User: What surface of the target does this binder cover?

Expert: It covers mostly beta strands, with some adjoining loops, on a Bacteroidales protein containing the N-terminal domain of the ATP synthase F1 delta/epsilon subunit. All structures and binding outcomes here are predictions, with no measurements behind them.

User: The target sequence is: MGTKNIILNLSSPEKALSGVEVQRVTLPGENGRFTVLYGHAPIISTLAEGDILYTAADGKETVQHIKSGFVEVRDNIVSVSAEMQ

The starting minibinder, 74 residues long, is: MTDMEFWQEFLRLSRAIRRGDPEGERRLKELLRQVKREAEPPEKLFELFVTWARKRGRFYIIVRRLVEEVRGEQ

Predicted starting complex, target first:
Amino acid sequence: MGTKNIILNLSSPEKALSGVEVQRVTLPGENGRFTVLYGHAPIISTLAEGDILYTAADGKETVQHIKSGFVEVRDNIVSVSAEMQ
Amino acid sequence: MTDMEFWQEFLRLSRAIRRGDPEGERRLKELLRQVKREAEPPEKLFELFVTWARKRGRFYIIVRRLVEEVRGEQ
Repeated sequence: MGTKNIILNLSSPEKALSGVEVQRVTLPGENGRFTVLYGHAPIISTLAEGDILYTAADGKETVQHIKSGFVEVRDNIVSVSAEMQ
Repeated sequence: MTDMEFWQEFLRLSRAIRRGDPEGERRLKELLRQVKREAEPPEKLFELFVTWARKRGRFYIIVRRLVEEVRGEQ
């Protein structure tokens, strides 16, 4: 199925990324990894130590390791607050 | 405040408490009262705060106690 993009915001005490267009984000949930695509239901959750994986609109994949975090998914926006160290 | 804003303030206060800020617990209790008044529902945020704190030693004891106290207020 053709996909629409979602917006990823990632913030930490050290840096912030805002408005990154992505096809998908995979997050290290407390009960296992989960993936957010366009149309995902609204959620909030804590994140365990692990990797955030996201695929940009152009297909480039990026990995960002985090120690812990929090995610809000709402209106096709994924907002992550994380500790990287 | 939004859920993310509540979370960000919770994180800031967790760092302040770790550093020994004498106002840290009082301010955290006020944040929890604000969550109780404004979040829909507040119970999810309380659960997430406690879950996150569980791995953080003395801070977990503080968070669990303050959440219990705020839940009991009228």

Give me a call on Q8H with R15M: keep, cut, or indifferent?

Expert: Cut; predicted binding worsens. Both sites are in the binder's first helix, where Gln8 hydrogen-bonds to target Ser81 and Arg15 has no stable partner. The variant has no reliable modelled placement, so losing that bond is only a possible cause.

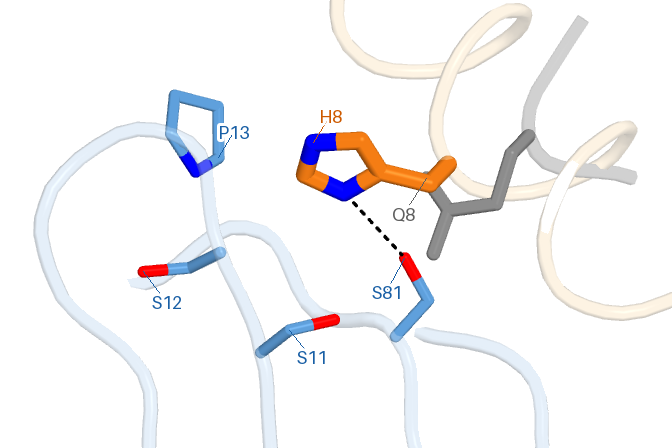
Q8H near target Ser11 and Ser81, with the old side chain gray, the new one orange and target residues blue. Only one of the repeated predictions is pictured each time, with dashes for its possible hydrogen bonds; the text counts only contacts that most of the models share.

User: Would D3L with L11H outcompete the parent, meaning the best design so far?

Expert: Plausibly not; they look evenly matched, so the parent stays. In the first helix, Leu3 keeps Asp3's contact with target Ile44 and removes a negative charge near target Glu72. Binder Leu11 only grazes target Ser81, whereas His11 hydrogen-bonds to target Glu83. Binder Trp52 gains target Thr46 while binder Leu45 loses Ile44, so the changes may cancel.

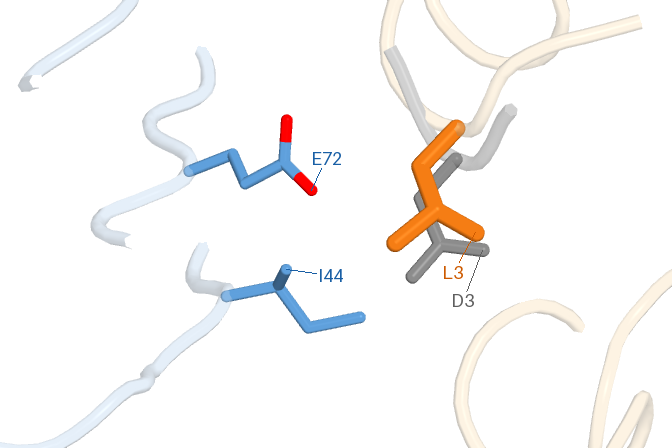
D3L beside target Ile44 and Glu72.

User: Would you expect M4Y with W52R to help the binder engage?

Expert: No, it should hinder engagement greatly. Binder Met4, in the first helix, rests on target Phe70 and Ser79, while Trp52, in the third, skims target Thr46, Ser68 and Glu83. With a rigid ring and a charge in their places, no dependable complex emerges. Either edit could be responsible.

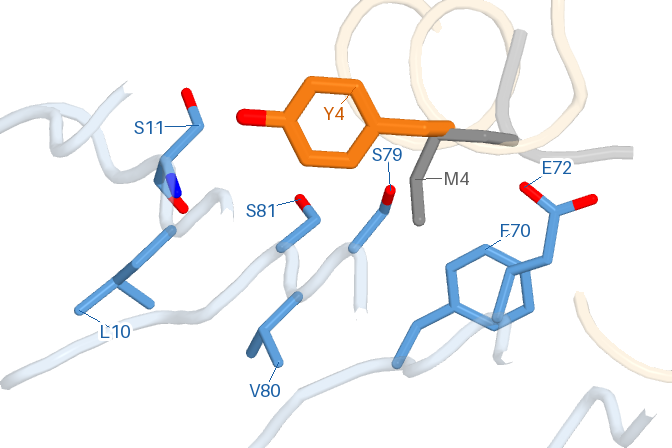
M4Y among target Phe70, Ser79 and Ser81.

User: Is the M4Q version a better binder than the parent?

Expert: No, it is predicted to be far poorer. The model can no longer place the binder with confidence. Glutamine is about methionine's size but polar, so the patch around target Phe70 and Ser79 probably wants a hydrophobic chain.

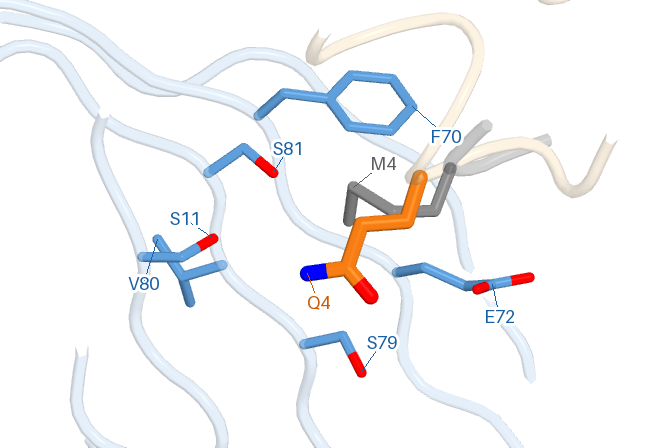
M4Q near target Phe70, Glu72 and Ser79.

User: Keep or cut W7V?

Expert: Keep; predicted binding improves greatly, making this the new parent. Binder Trp7, in the first helix, lies against target Thr46 and Phe70, and valine retains only Phe70. Binder Phe10 and Leu11 now reach that ring too, and Met4 reaches target Glu72, though binder Leu45 loses target Ile44. Removing the bulky indole probably lets the helix settle more snugly.

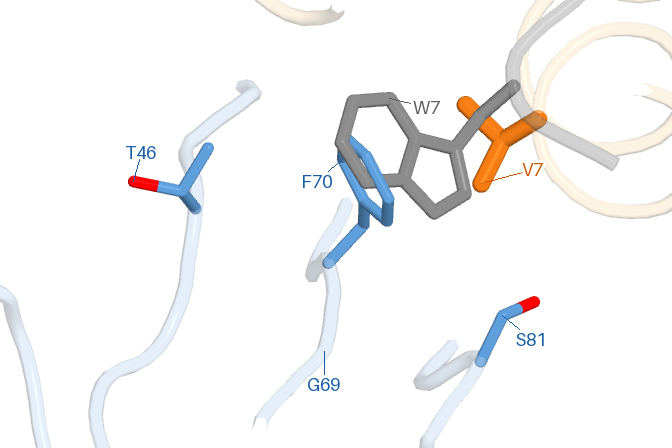
W7V beside target Thr46 and Phe70.

User: Would V7F with R15F outcompete the parent?

Expert: No, plausibly it would lose by a wide margin. In the parent, binder Val7 touches target Phe70 and binder Arg15 now leans on target Pro13. The variant finds no trustworthy position. A ring at position 7 may bring back crowding, but losing the arginine could matter as much.

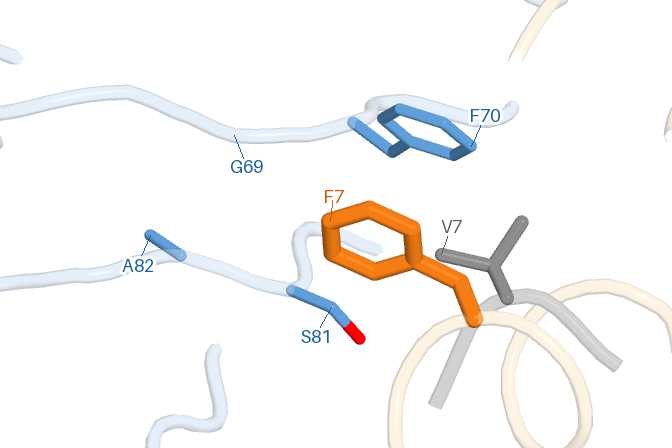
V7F near target Phe70 and Ser81.

User: Should D3E with R15E help engagement?

Expert: No, it should be a severe hindrance. Binder Asp3 already sits near the like charge of target Glu72, and glutamate keeps that charge. R15E reverses the charge of the side chain on target Pro13. Repulsion from this glutamate-bearing surface is plausible, but the modelled arrangement is too uncertain to show it.

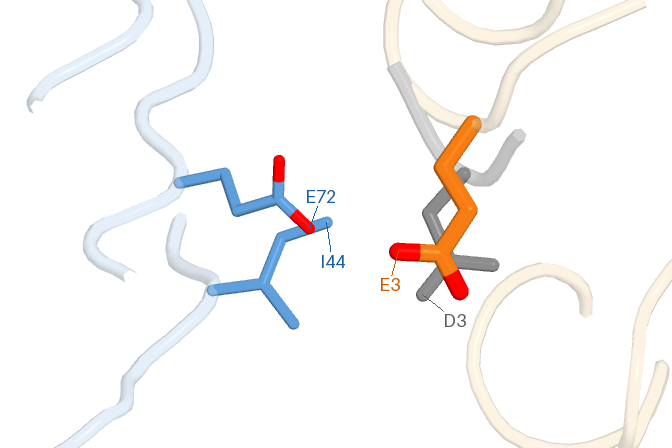
D3E beside target Ile44 and Glu72.

User: Does L11V with K55R make a better binder?

Expert: No, a much poorer one in the prediction, with no convincing fit. Binder Leu11 covers target Phe70 and Ser81, and the shorter valine may fall short of them. Binder Lys55, in a loop, only brushes target Glu30, and arginine preserves its charge, but the effects cannot be separated.

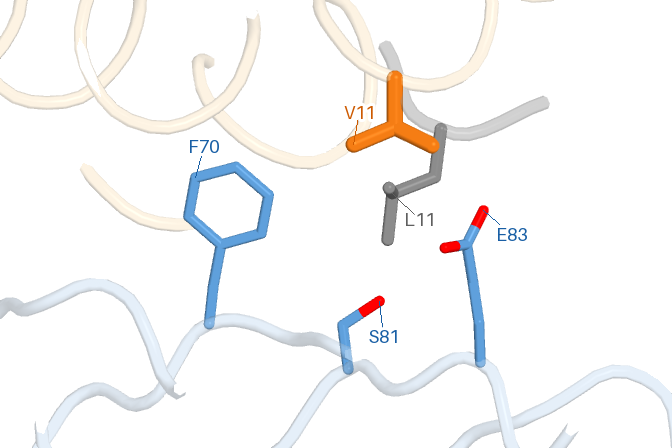
L11V near target Phe70, Ser81 and Glu83.

User: What is the call on V7Q with R56M?

Expert: Cut; predicted binding worsens sharply. Binder Gln7 keeps valine's contact with target Phe70 and adds a hydrogen bond to target Ser81. In the binder's loop, however, Met56 gives up arginine's hydrogen bond to target Ser68 and salt bridge to target Glu83. Neighbouring contacts shift too, with binder Arg15 leaving target Pro13. The losses may outweigh the gains, though neither edit is isolated.

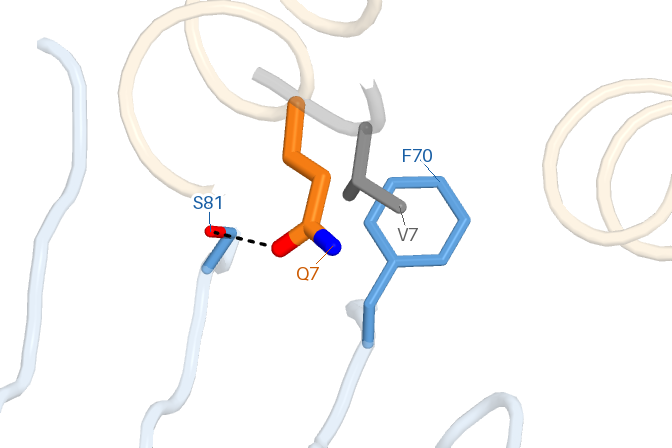
V7Q beside target Phe70 and Ser81.

User: Would V7W with K44A beat the parent?

Expert: No, it would likely lose badly. Bulky tryptophan returns beside target Phe70, and alanine removes the chain that binder Lys44, in the third helix, lays against target Ile44. No credible docking remains, which fits the earlier advantage of valine without clearing K44A.

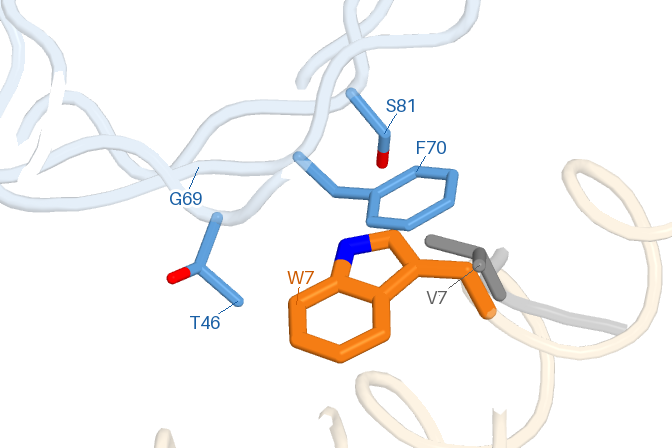
V7W near target Thr46 and Phe70.

User: Would you expect R15Y with L48K to help?

Expert: No, it should hinder engagement badly, and the binder's placement becomes uncertain. Binder Leu48, in the third helix, nestles against target Ile44, Ser45 and Phe70, a largely greasy spot where lysine's charge would probably be costly. Tyrosine also replaces the binder arginine on target Pro13, so the cause is unresolved.

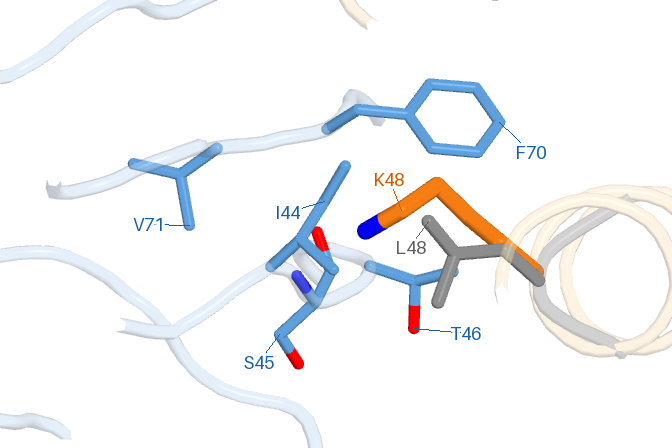
L48K, laid onto the parent's pose, among target Ile44, Ser45 and Phe70.

User: Is the version with R15E and L48A a better binder?

Expert: No, it is predicted to be far poorer. Binder Ala48 still touches target Phe70 but lacks leucine's reach to target Ile44 and Ser45. Binder Glu15 loses arginine's hold on target Pro13. Both helices give up packing, and either loss may contribute.

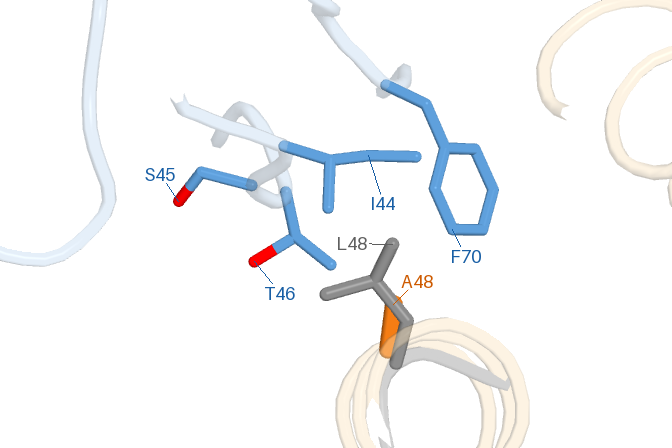
L48A near target Ile44, Ser45 and Phe70.

User: D3T with K44R: keep, cut, or indifferent?

Expert: Keep; predicted binding improves, and both edits enter the parent. Binder Thr3 removes aspartate's charge near target Glu72 and settles against target Ile44. Binder Arg44 hydrogen-bonds to the backbone of that isoleucine, where lysine only made a packing contact. Less repulsion and the new bond could each help.

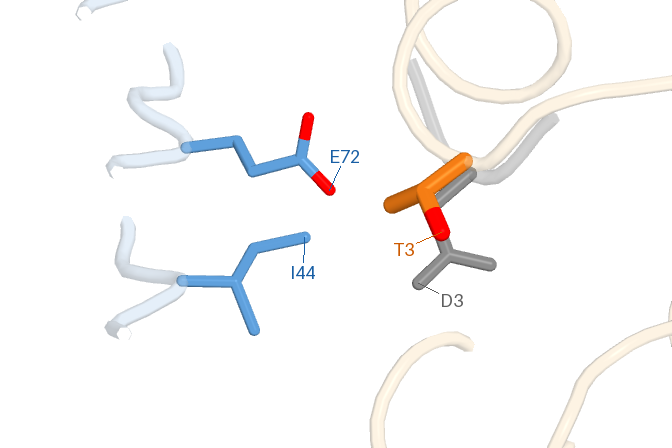
D3T beside target Ile44 and Glu72.

User: Would R15L outcompete the parent?

Expert: No, plausibly it would fall far behind. Leucine loses binder Arg15's contact with target Pro13, and binder Thr3 slips off target Ile44. This single edit shows that the arginine matters in the model, perhaps for its reach and its positive charge near target Glu14.

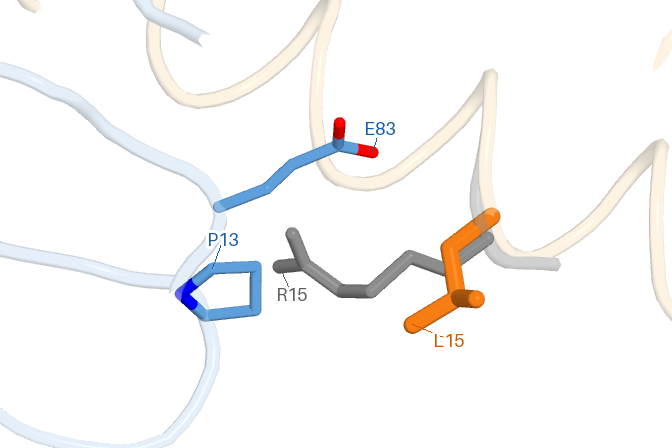
R15L near target Pro13 and Glu83.

User: Should V7M with Q8R help the binder engage?

Expert: Yes, it should help, and both edits carry forward. Binder Met7 extends valine's contact with target Phe70 to Val71 and Ser81. Binder Gln8 hardly meets target Ser11 and Ser81, whereas Arg8 hydrogen-bonds to the backbone of target Ser12 and Lys15. Binder Thr3 moves from target Ile44 to Glu72, and Met4 trades target Phe70 and Glu72 for Asn9 and Ser11. Long, flexible chains seem to suit these sites, though credit belongs to the pair.

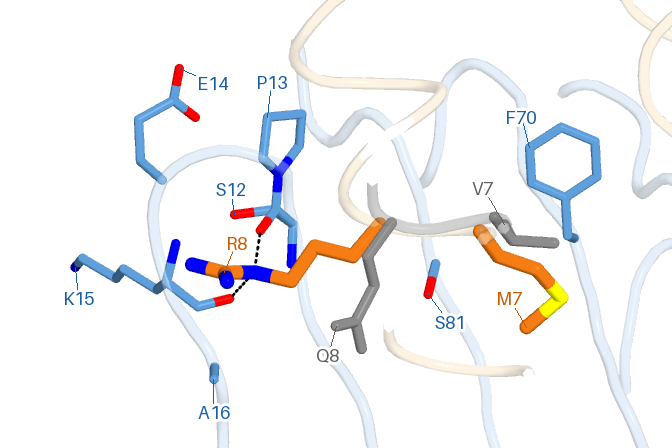
Q8R and V7M with target Ser12, Lys15, Phe70 and Ser81.

User: Is the version with R44M and R56Q a better binder?

Expert: No, it is predicted to be poorer, so the parent stays. Binder Met44 sits against target Ile44, which Arg44 by now only grazes. Binder Gln56 loses arginine's faint contact with target Ser68 and Glu83. Farther away, binder Arg8 loses target Ser12 and Met4 loses target Ser11. The local contacts explain little, though shedding positive charge may matter.

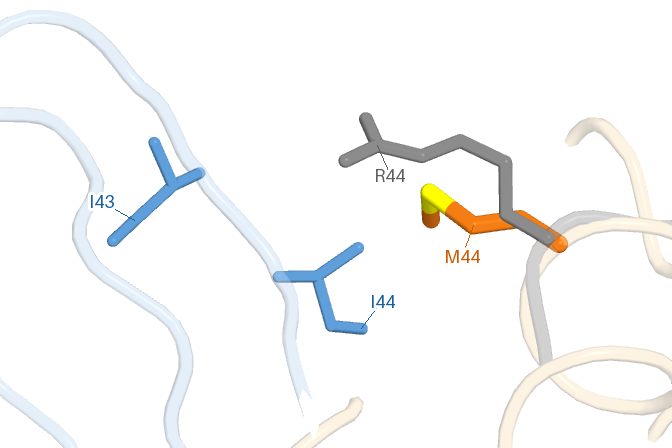
R44M beside target Ile43 and Ile44.

User: Which design is best overall?

Expert: The one carrying D3T, W7M, Q8R and K44R relative to the start. Its predicted binding is far better, and its interface is modelled with confidence.

Its sequence is: MTTMEFMREFLRLSRAIRRGDPEGERRLKELLRQVKREAEPPERLFELFVTWARKRGRFYIIVRRLVEEVRGEQ

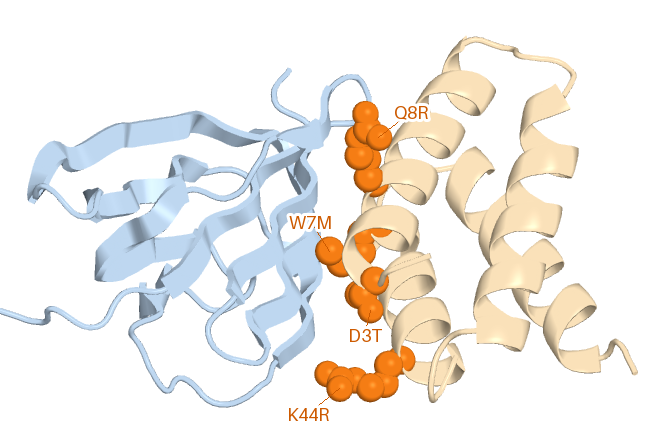
The final complex, with the target pale blue, the binder pale orange and side chains that differ from the start as orange spheres.

User: What does this target want from a binder?

Expert: The predictions favor hydrophobic cover for target Phe70, supplied by binder Met7, Phe10, Leu11, Leu48, Phe49 and Trp52. Binder position 7 does best with a nonaromatic hydrophobic chain, valine or methionine. Position 4 favors methionine, lying along target Asn9, Leu10, Ser11 and Ser79, and leucine at 48 spans target Ile44 to Thr46.

Around that core, they favor arginines. Binder Arg15 rests on target Pro13 and forms a salt bridge with target Glu14, binder Arg18 pairs with target Glu83, and binder Arg8 bonds to the target's backbone. The best design also has neutral threonine at 3, beside target Glu72, and arginines at 44 and 56, although that evidence comes from paired edits.

The clearest things to avoid are tryptophan at binder position 7, polar glutamine at 4 and leucine in place of Arg15. Paired edits also caution against shortening Leu11, shrinking or charging Leu48, and adding negative charge near the target's glutamates.